The target is phosphoserine phosphatase from unclassified Alphaproteobacteria, possibly a single domain of it.

Target sequence: MVADMDSTIIENECIDELADAIGVGDVVADITERAMRGELEFDAALRERVNLLTGMSEGDLQQVFDDRIRLTNGAREFVQTLSANGVTCVLVSGGFTFFTSRVAEAVGFKANHANILEIVDGTLTGKVVEPILGADAKVQTMRKYMADLGIEADEVVAIGDGANDIPMLKAAGTGIAFCPKPIAAAAADHVIEKRDLREALYILGYSDADIVS

Starting antibody Fv, numbered sequentially along each chain: VH: DVQLQESGPSLVKPSQTLSLTCSVTGDSVNNDHWSWIRKFPGNRLEYMGFVARYIGPNYNPSLKSRISITRDTSKNQYYLDLNSVTTEDTATYYCANRKYGYWGQGTLVTVSA VL: DIVLTQSPATLSVTPGNSVSLSCRASQSVVVLLHWYQQKSHESPRLLIKYASKLMSGIPSRFSGSGSGTDFTLSINSVETEDFGMYFCQQYFALQVTFGGGTKLEIK

The two are predicted to dock like this:
């Protein structure tokens, strides 16, 4: 199982929470909108948004995580139930390892993959550690785990919410759109409209009795 | 509407601590970035620092050893403490919020023996 | 350490004419530049946020432009109430600095 973090495993968009905490949310939102209109490539938009975070400390990042980031309802049950049934659960994100590592530990993912914020002397430089994990990184990560585990696409579940998840959702044997944008909903095999990740377990054939609590 | 009002002493002796209060109405001191700025004779503005909810205090590096900015959400106030003042700290001190750019009226503080 | 250089230091204008005020940053501040007005015996007033976003209640004769290092505040058809000091401010890297100001005065 491969899952997106932002607006899927957590309730938040981490880049937006960081931007709001330092008062540049409007500027970050404009960059995101330009990228959605096709005026910026994924890598360029990521670099511009991360540049606006320059000067934040590790302590600031931790405080934003502790105070603002919230797990989606049923996230622990979803991941832990699959893990108890022998499913390898991997968290993938266009966001940052500072957050994905903490979320993966809290929920019980086996691994997490994301971009790395550059930190020098406890402070963000405004750069992402190269190479940047691009728009296709989620599907590439999924295929790497398929090869390592010796499984085919029909044995893979992918879950996400947005346009950037579409390649991953289509490549998996079971693609689940979680409270999705309309474009991601159209591309998925299943759509969950209730903000509860236990709904994904029911789609996969688990009962209430099977759910780890 | 958000309103800010500075209060505190108008005269402080060298080597003492300058302590000012900003009283805020119309918003919570827990909801924004709340700043101290000073204006020297000759119209030069200097940003001193801020407090915010989700990140730690941020101070002008030139003042970092002498400055503390704190808040009290129950009183809806935030504070400036500037230690070891000299005559060069004579200025009009303003409190301000970042989101709307509202400033207080300012309070002149003179550092003199 | 981002230095903001405002020019000119003083600008004399006849009411009804248009003016442009310059603010130049020593390094890129992207669009994190704000414009303030301060009249005699008053507190500074935020006119423009993020280089070009006009604040609510500010007359439409004010506009801002620029990004990176070069920024301009424009006032179309200056009115007598517009005379006073104008400051730019930047907020890049959580390090706030102000320009030295431009005094707008009657010619």
């Amino acid at each position: 199982m491969v899952a997106d973090m932002d607006s899927t495993i957590i309730e938040n968009e981490c880049i937006d929470e960081l931007a709001d905490a330092i008062g540049v949310g409007d500027v970050v939102a404009d960059i995101t909108e330009r990228a959605m209109r096709g005026e910026l490539e994924f890598d360029a938009a990521l670099r511009e948004r991360v540049n606006l975070l320059t000067g934040m400390s590790e302590g600031d990042l931790q405080q934003v995580f502790d105070d603002r980031i919230r797990l989606t309802n049923g996230a622990r049950e979803f991941v832990q139930t699959l893990s108890a049934n022998g499913v390898t659960c991997v968290l993938v994100s266009g966001g940052f390892t500072f957050f994905t590592s903490r979320v993966a530990e809290a929920v019980g993912f086996k691994a997490n993959h994301a971009n790395i914020l550059e930190i020098v002397d406890g402070t963000l430089t405004g750069k992402v550690v190269e190479p940047i994990l691009g728009a296709d990184a989620k599907v590439q990560t999924m295929r790497k785990y398929m090869a390592d585990l010796g499984i085919e696409a029909d044995e893979v579940v992918a879950i996400g919410d947005g346009a950037n998840d579409i390649p991953m959702l289509k490549a998996a044997g079971t693609g689940i759109a979680f409270c999705p944008k309309p474009i991601a909903a159209a591309a998925a095999d299943h759509v969950i409209e209730k903000r509860d990740l236990r709904e994904a377990l029911y789609i996969l054939g688990y009962s209430d009795a099977d759910i780890v609590s | 509407d958000v309103q800010l009002q500075e209060s505190g002493p108008s005269l402080v002796k060298p080597s003492q601590t300058l302590s000012l209060t900003c009283s805020v109405t119309g918003d919570s001191v827990n909801n924004d970035h709340w700043s101290w700025i000073r204006k020297f004779p000759g119209n030069r503005l200097e940003y001193m620092g801020f407090v915010a909810r989700y990140i730690g205090p941020n101070y002008n590096p030139s003042l970092k050893s002498r400055i503390s900015i704190t808040r009290d959400t129950s009183k809806n106030q935030y504070y400036l403490d500037l230690n070891s003042v000299t005559t060069e700290d004579t200025a009009t001190y303003y409190c301000a919020n970042r989101k709307y750019g509202y400033w207080g009226q300012g309070t002149l503080v003179t550092v003199s023996a | 350490d981002i230095v903001l250089t405002q020019s000119p230091a003083t600008l004399s204008v006849t009411p009804g004419n248009s003016v442009s005020l310059s603010c130049r940053a020593s390094q890129s501040v992207v669009v994190l530049l704000h414009w303030y007005q301060q009249k005699s015996h008053e507190s500074p007033r935020l006119l423009i946020k993020y280089a070009s976003k006009l604040m609510s209640g500010i007359p439409s004769r004010f506009s801002g432009s620029g990004s990176g290092t070069d920024f301009t505040l424009s006032i179309n058809s200056v009115e007598t109430e517009d005379f006073g000091m104008y400051f730019c401010q930047q907020y890049f890297a959580l390090q706030v600095t102000f320009g030295g100001g431009t005094k707008l005065e009657i010619k």

Every structure and outcome here is a prediction, with no binding experiment behind it.

## Candidate 1

We begin with heavy K99->Q, which scores far below the starting design, our initial template. K99, in CDR-H3, has no stable contact with the target, yet with glutamine the complex cannot be placed reliably. The contacts don't explain this.

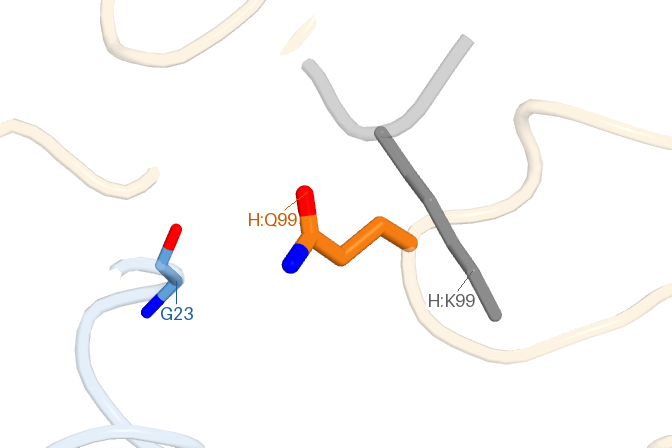
Heavy K99->Q near target G23, with the old side chain gray, the new one orange and target residues blue. Here and below, any dashes link polar atoms that lie close in one sampled model; the text goes by what most predictions agree on, which may be fewer bonds.

## Candidate 2

Heavy H33->Q/I55->R with light Y50->L gives a large predicted loss. In the template, heavy H33 hydrogen-bonds to the target's A21 backbone, heavy I55 rests against target I22 and D60, and light Y50 bonds to the G23 backbone. The candidate has no dependable binding mode, and we cannot single out a cause.

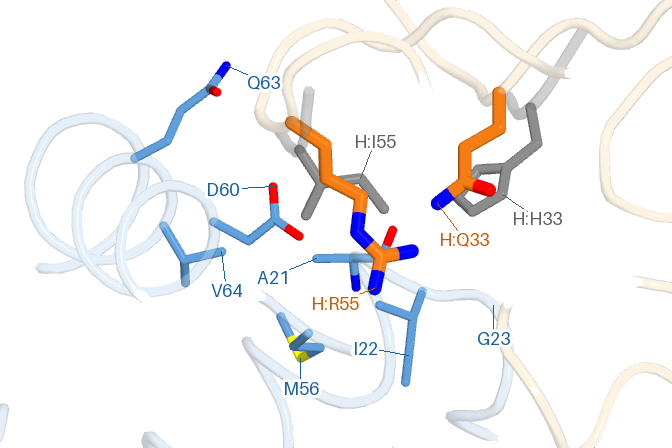
Heavy I55->R/H33->Q overlaid on the template's pose, with target A21, I22, G23, M56, D60, Q63 and V64.

## Candidate 3

With light A93->Q alone, predicted binding is sharply reduced. This CDR-L3 alanine sits against target T54, and glutamine leaves the pose uncertain. Perhaps a longer side chain fits poorly beside that loop.

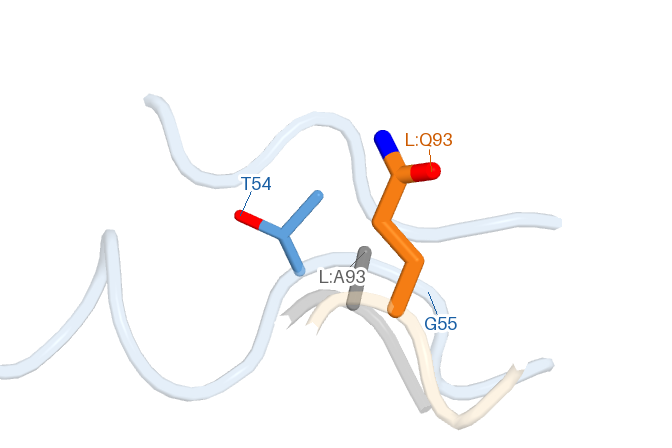
Light A93->Q beside target T54 and G55.

## Candidate 4

Heavy Y54->R/G56->S with light A93->G scores above the template and replaces it. In CDR-H2, tyrosine lay against target D67 and R68; arginine keeps the R68 contact despite their like charges. Serine preserves the backbone hydrogen bond to target D60.

Light G93 only grazes target T54 and G55, while light L94 gains G55 and light V31 loses target V27. Removing a methyl group may let CDR-L3 settle differently, but the three mutations share the credit.

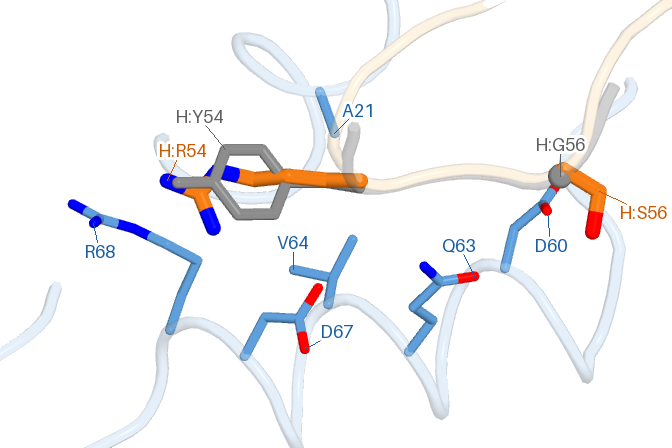
Heavy Y54->R/G56->S with target A21, D60, Q63, V64, D67 and R68.

## Candidate 5

Heavy H33->F brings a predicted gain and is carried forward. This CDR-H1 position gives up its hydrogen bond to the target's A21 backbone, and the new ring lies against I22 and G23. Heavy R54 also reaches target A21, and light V31 recovers V27. These small and nonpolar target residues seem to reward a hydrophobic ring more than histidine's polar bond.

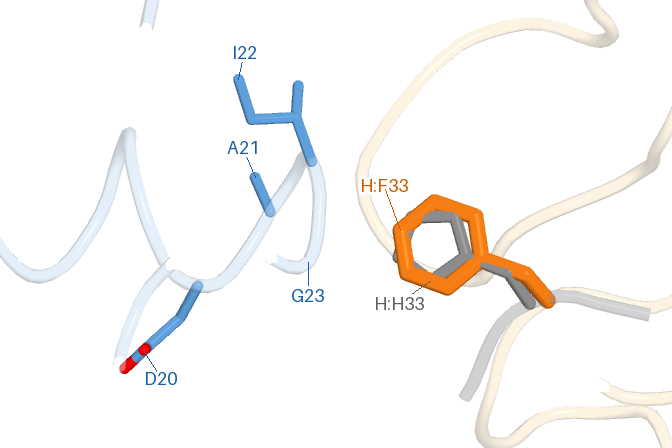
Heavy H33->F with target D20, A21, I22 and G23.

## Candidate 6

For heavy I55->M with light F92->S/G93->T, the predicted loss is large. No reliable pose emerges. Methionine replaces the branched side chain against target I22 and D60, serine removes the ring against N51 and T54, and threonine adds bulk beside T54. Any of these could contribute.

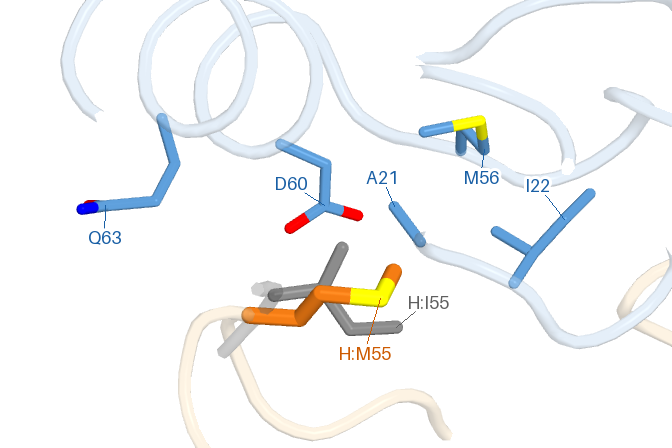
Heavy I55->M with target A21, I22, M56, D60 and Q63.

## Candidate 7

Heavy R98->L with light V30->M/V31->I improves predicted binding and becomes the template. In CDR-L1, V30 touched only target L52, whereas the longer methionine spans E48, N51 and L52. Light I31 stays against target V27. Heavy L98 gives up arginine's hydrogen bond to the target's I22 backbone and makes no lasting contact.

Elsewhere, light Y50 gains a hydrogen bond to target D26, and light Y91 meets V24. Wider coverage plausibly outweighs the lost bond, though no mutation is isolated.

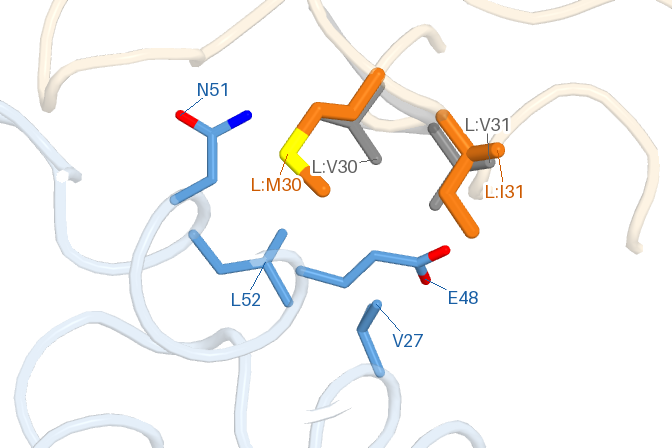
Light V30->M/V31->I with target V27, E48, N51 and L52.

## Candidate 8

Heavy F33->Y with light Y50->F/G93->A scores far below the template. The complex has no well-defined arrangement. Heavy 33 adds a hydroxyl by target A21 to G23, light 93 adds a methyl, and light 50, in CDR-L2, loses the hydroxyl that can bond to target D26. That lost bond is a reasonable suspect, but unproven.

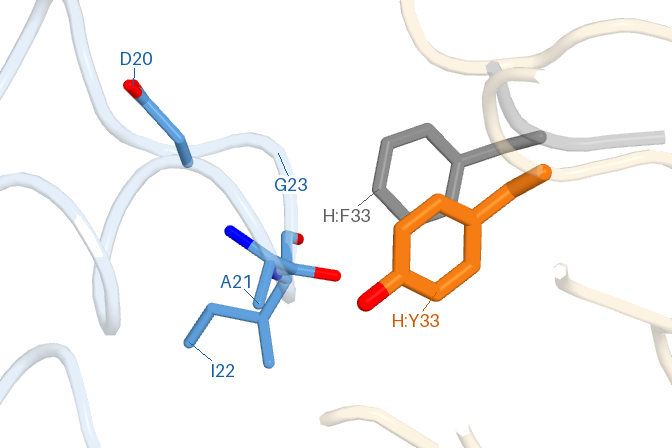
Heavy F33->Y overlaid on the template's pose, with target D20, A21, I22 and G23.

## Candidate 9

The single mutation heavy S56->D greatly reduces predicted binding. Glycine and serine both offer a backbone hydrogen bond to target D60. Aspartate would put a second negative charge nearby, and repulsion may be why the model finds no convincing pose.

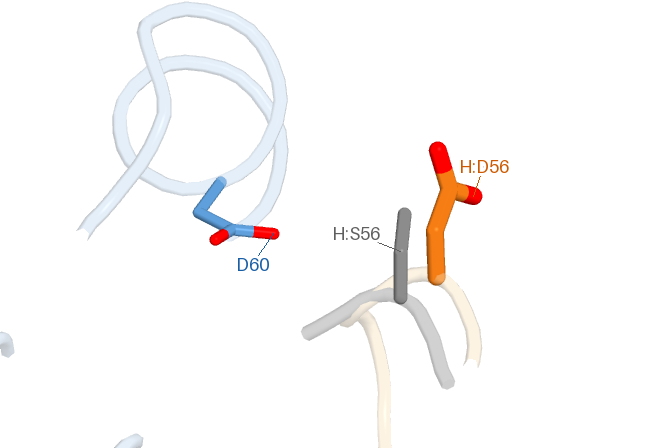
Heavy S56->D overlaid on the template's pose, with target D60.

## Candidate 10

Next is light G93->L, a large predicted loss. Leucine does rest against target T54, which glycine only brushed, but light I31 loses target V27. Together with the glutamine result, this suggests that bulk here disturbs how the light chain sits.

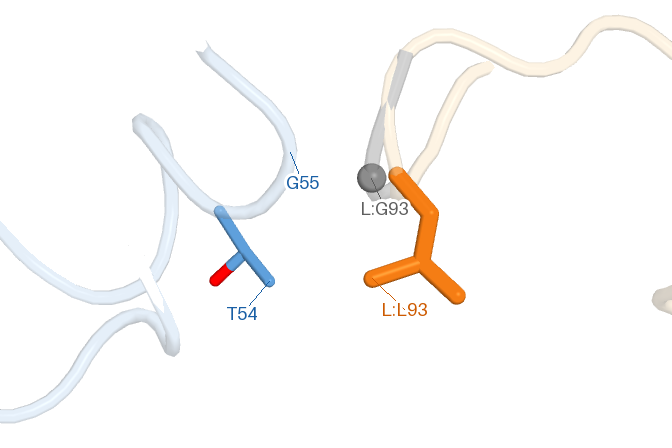
Light G93->L beside target T54 and G55.

## Candidate 11

Heavy I55->L with light Y50->L/F92->G falls far below the template. The pose is again unresolved. Two rings disappear, one from target D26 and V27 and one from N51 and T54, so we cannot judge the modest change of shape against target I22.

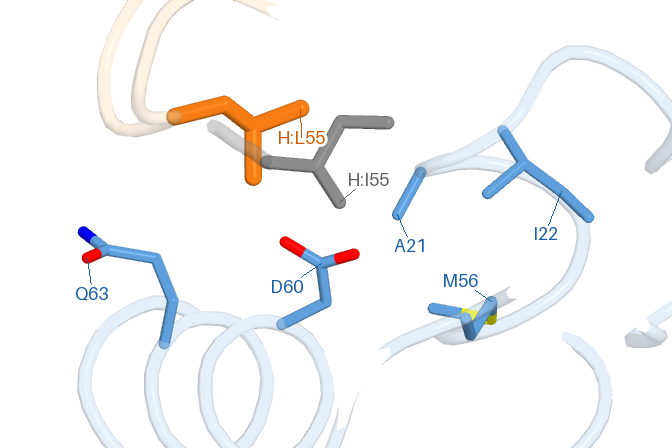
Heavy I55->L overlaid on the template's pose, with target A21, I22, M56, D60 and Q63.

## Candidate 12

Predicted binding is reduced by heavy F33->Y/R53->K with light G93->H. Heavy Y33 adds hydrogen bonds to the target backbone at D20, A21 and G23, light H93 bonds to target N51, and heavy K53 just reaches D67. Meanwhile, light M30 loses target E48 and N51, and heavy R54 loses A21. The new bonds may not repay the lost packing and the cost of shedding water.

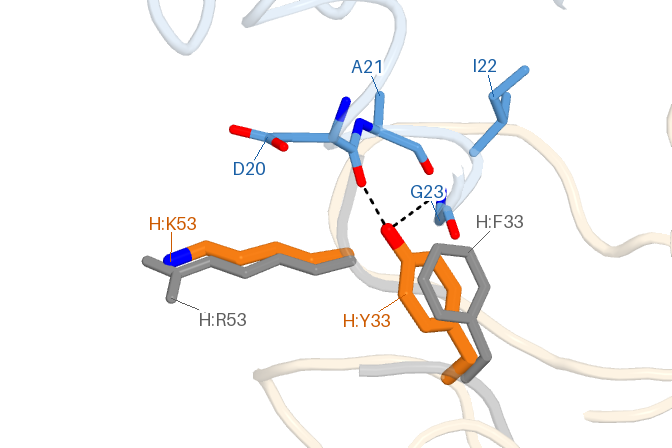
Heavy F33->Y/R53->K with target D20, A21, I22 and G23.

## Candidate 13

Reverting with heavy R54->Y leaves predicted binding essentially unchanged, so arginine stays. In the current template, it forms a salt bridge with target D67 but also approaches the positive R68. Tyrosine touches both, plus A21, without a charge. Arginine's attraction and repulsion may roughly cancel.

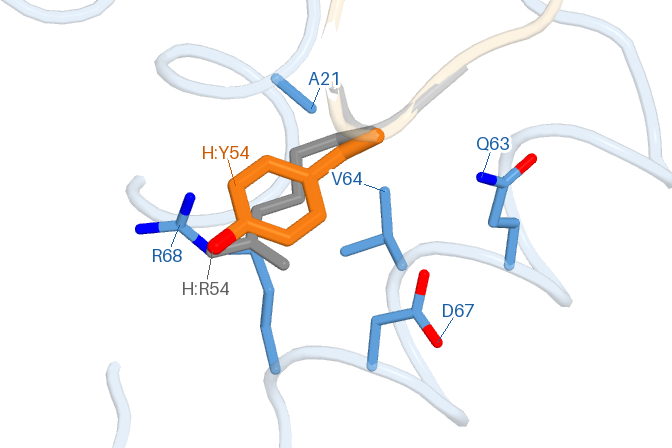
Heavy R54->Y with target A21, Q63, V64, D67 and R68.

## Candidate 14

A large predicted loss follows light K53->R/F92->N/L94->I. In the template, light K53 merely skims target D26, F92 covers N51 and T54, and L94 fits against I22, G55 and M56. The candidate cannot be positioned with confidence. Losing the ring or reshaping the leucine could be responsible.

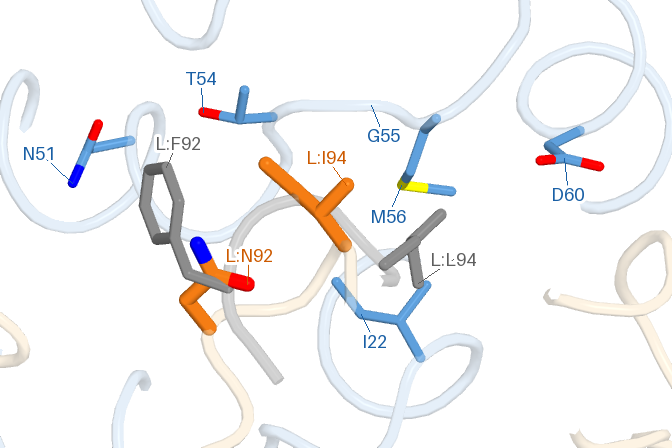
Light L94->I/F92->N with target I22, N51, T54, G55, M56 and D60.

## Candidate 15

Heavy F33->W with light M30->L/Y91->V scores far below the template. Tryptophan bonds to the target's A21 backbone but loses G23. Light L30 touches only target L52, and light V91 no longer reaches V24. Heavy I55 also loses target I22, and light Y50 loses D26. The interface thins in several places, which probably explains the drop.

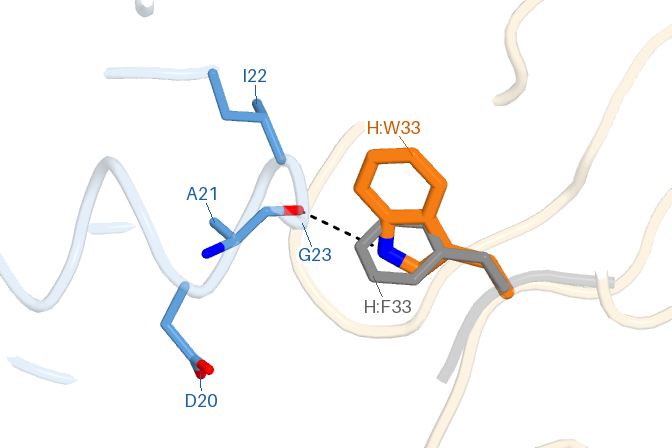
Heavy F33->W with target D20, A21, I22 and G23.

## Candidate 16

With heavy R54->Y/Y100->N and light G93->A, predicted binding holds about level, and the template stays. Heavy Y54 again touches target A21, D67 and R68, and neither residue at heavy 100 makes a stable contact. Light A93 rests against target T54, so a methyl appears tolerable there.

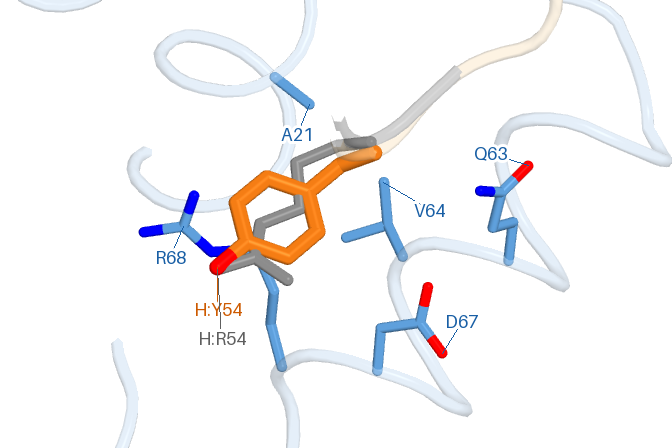
Heavy R54->Y with target A21, Q63, V64, D67 and R68.

## The resulting design

The best design is candidate 7, which scores far above the start and has a confidently predicted interface. It carries heavy H33->F/Y54->R/G56->S/R98->L and light V30->M/V31->I/A93->G.

Final sequence: VH: DVQLQESGPSLVKPSQTLSLTCSVTGDSVNNDFWSWIRKFPGNRLEYMGFVARRISPNYNPSLKSRISITRDTSKNQYYLDLNSVTTEDTATYYCANLKYGYWGQGTLVTVSA VL: DIVLTQSPATLSVTPGNSVSLSCRASQSVMILLHWYQQKSHESPRLLIKYASKLMSGIPSRFSGSGSGTDFTLSINSVETEDFGMYFCQQYFGLQVTFGGGTKLEIK

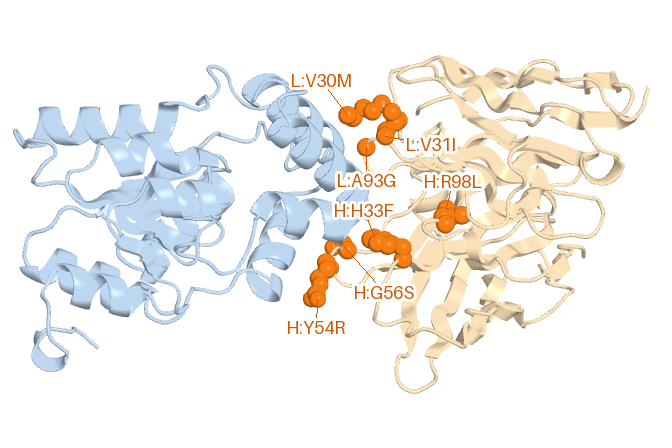
The whole final complex, target pale blue and binder pale orange, with side chains that differ from the start as orange spheres.

The predictions favor hydrophobic coverage of this site. The clearest case is phenylalanine at heavy 33, against target A21 to G23. Light M30 against target E48, N51 and L52, and light I31 against V27, also belong to the favored design, though they arrive together with heavy L98.

Heavy I55 and light L94 meet target I22, while light L32, Y91 and F92 cover L52, V24 and N51/T54 respectively. Light Y50 supplies a hydrogen bond to target D26. Every candidate replacing heavy I55 or light Y50, Y91, F92 or L94 scores far lower, always alongside other mutations, so keeping them is the cautious choice.

The predictions prefer glycine or alanine at light 93 and a small neutral residue at heavy 56, and they accept arginine or tyrosine at heavy 54. They disfavor bulk at light 93, a negative charge facing target D60, glutamine in place of heavy K99, and extra hydrogen bonds that come at the expense of packing.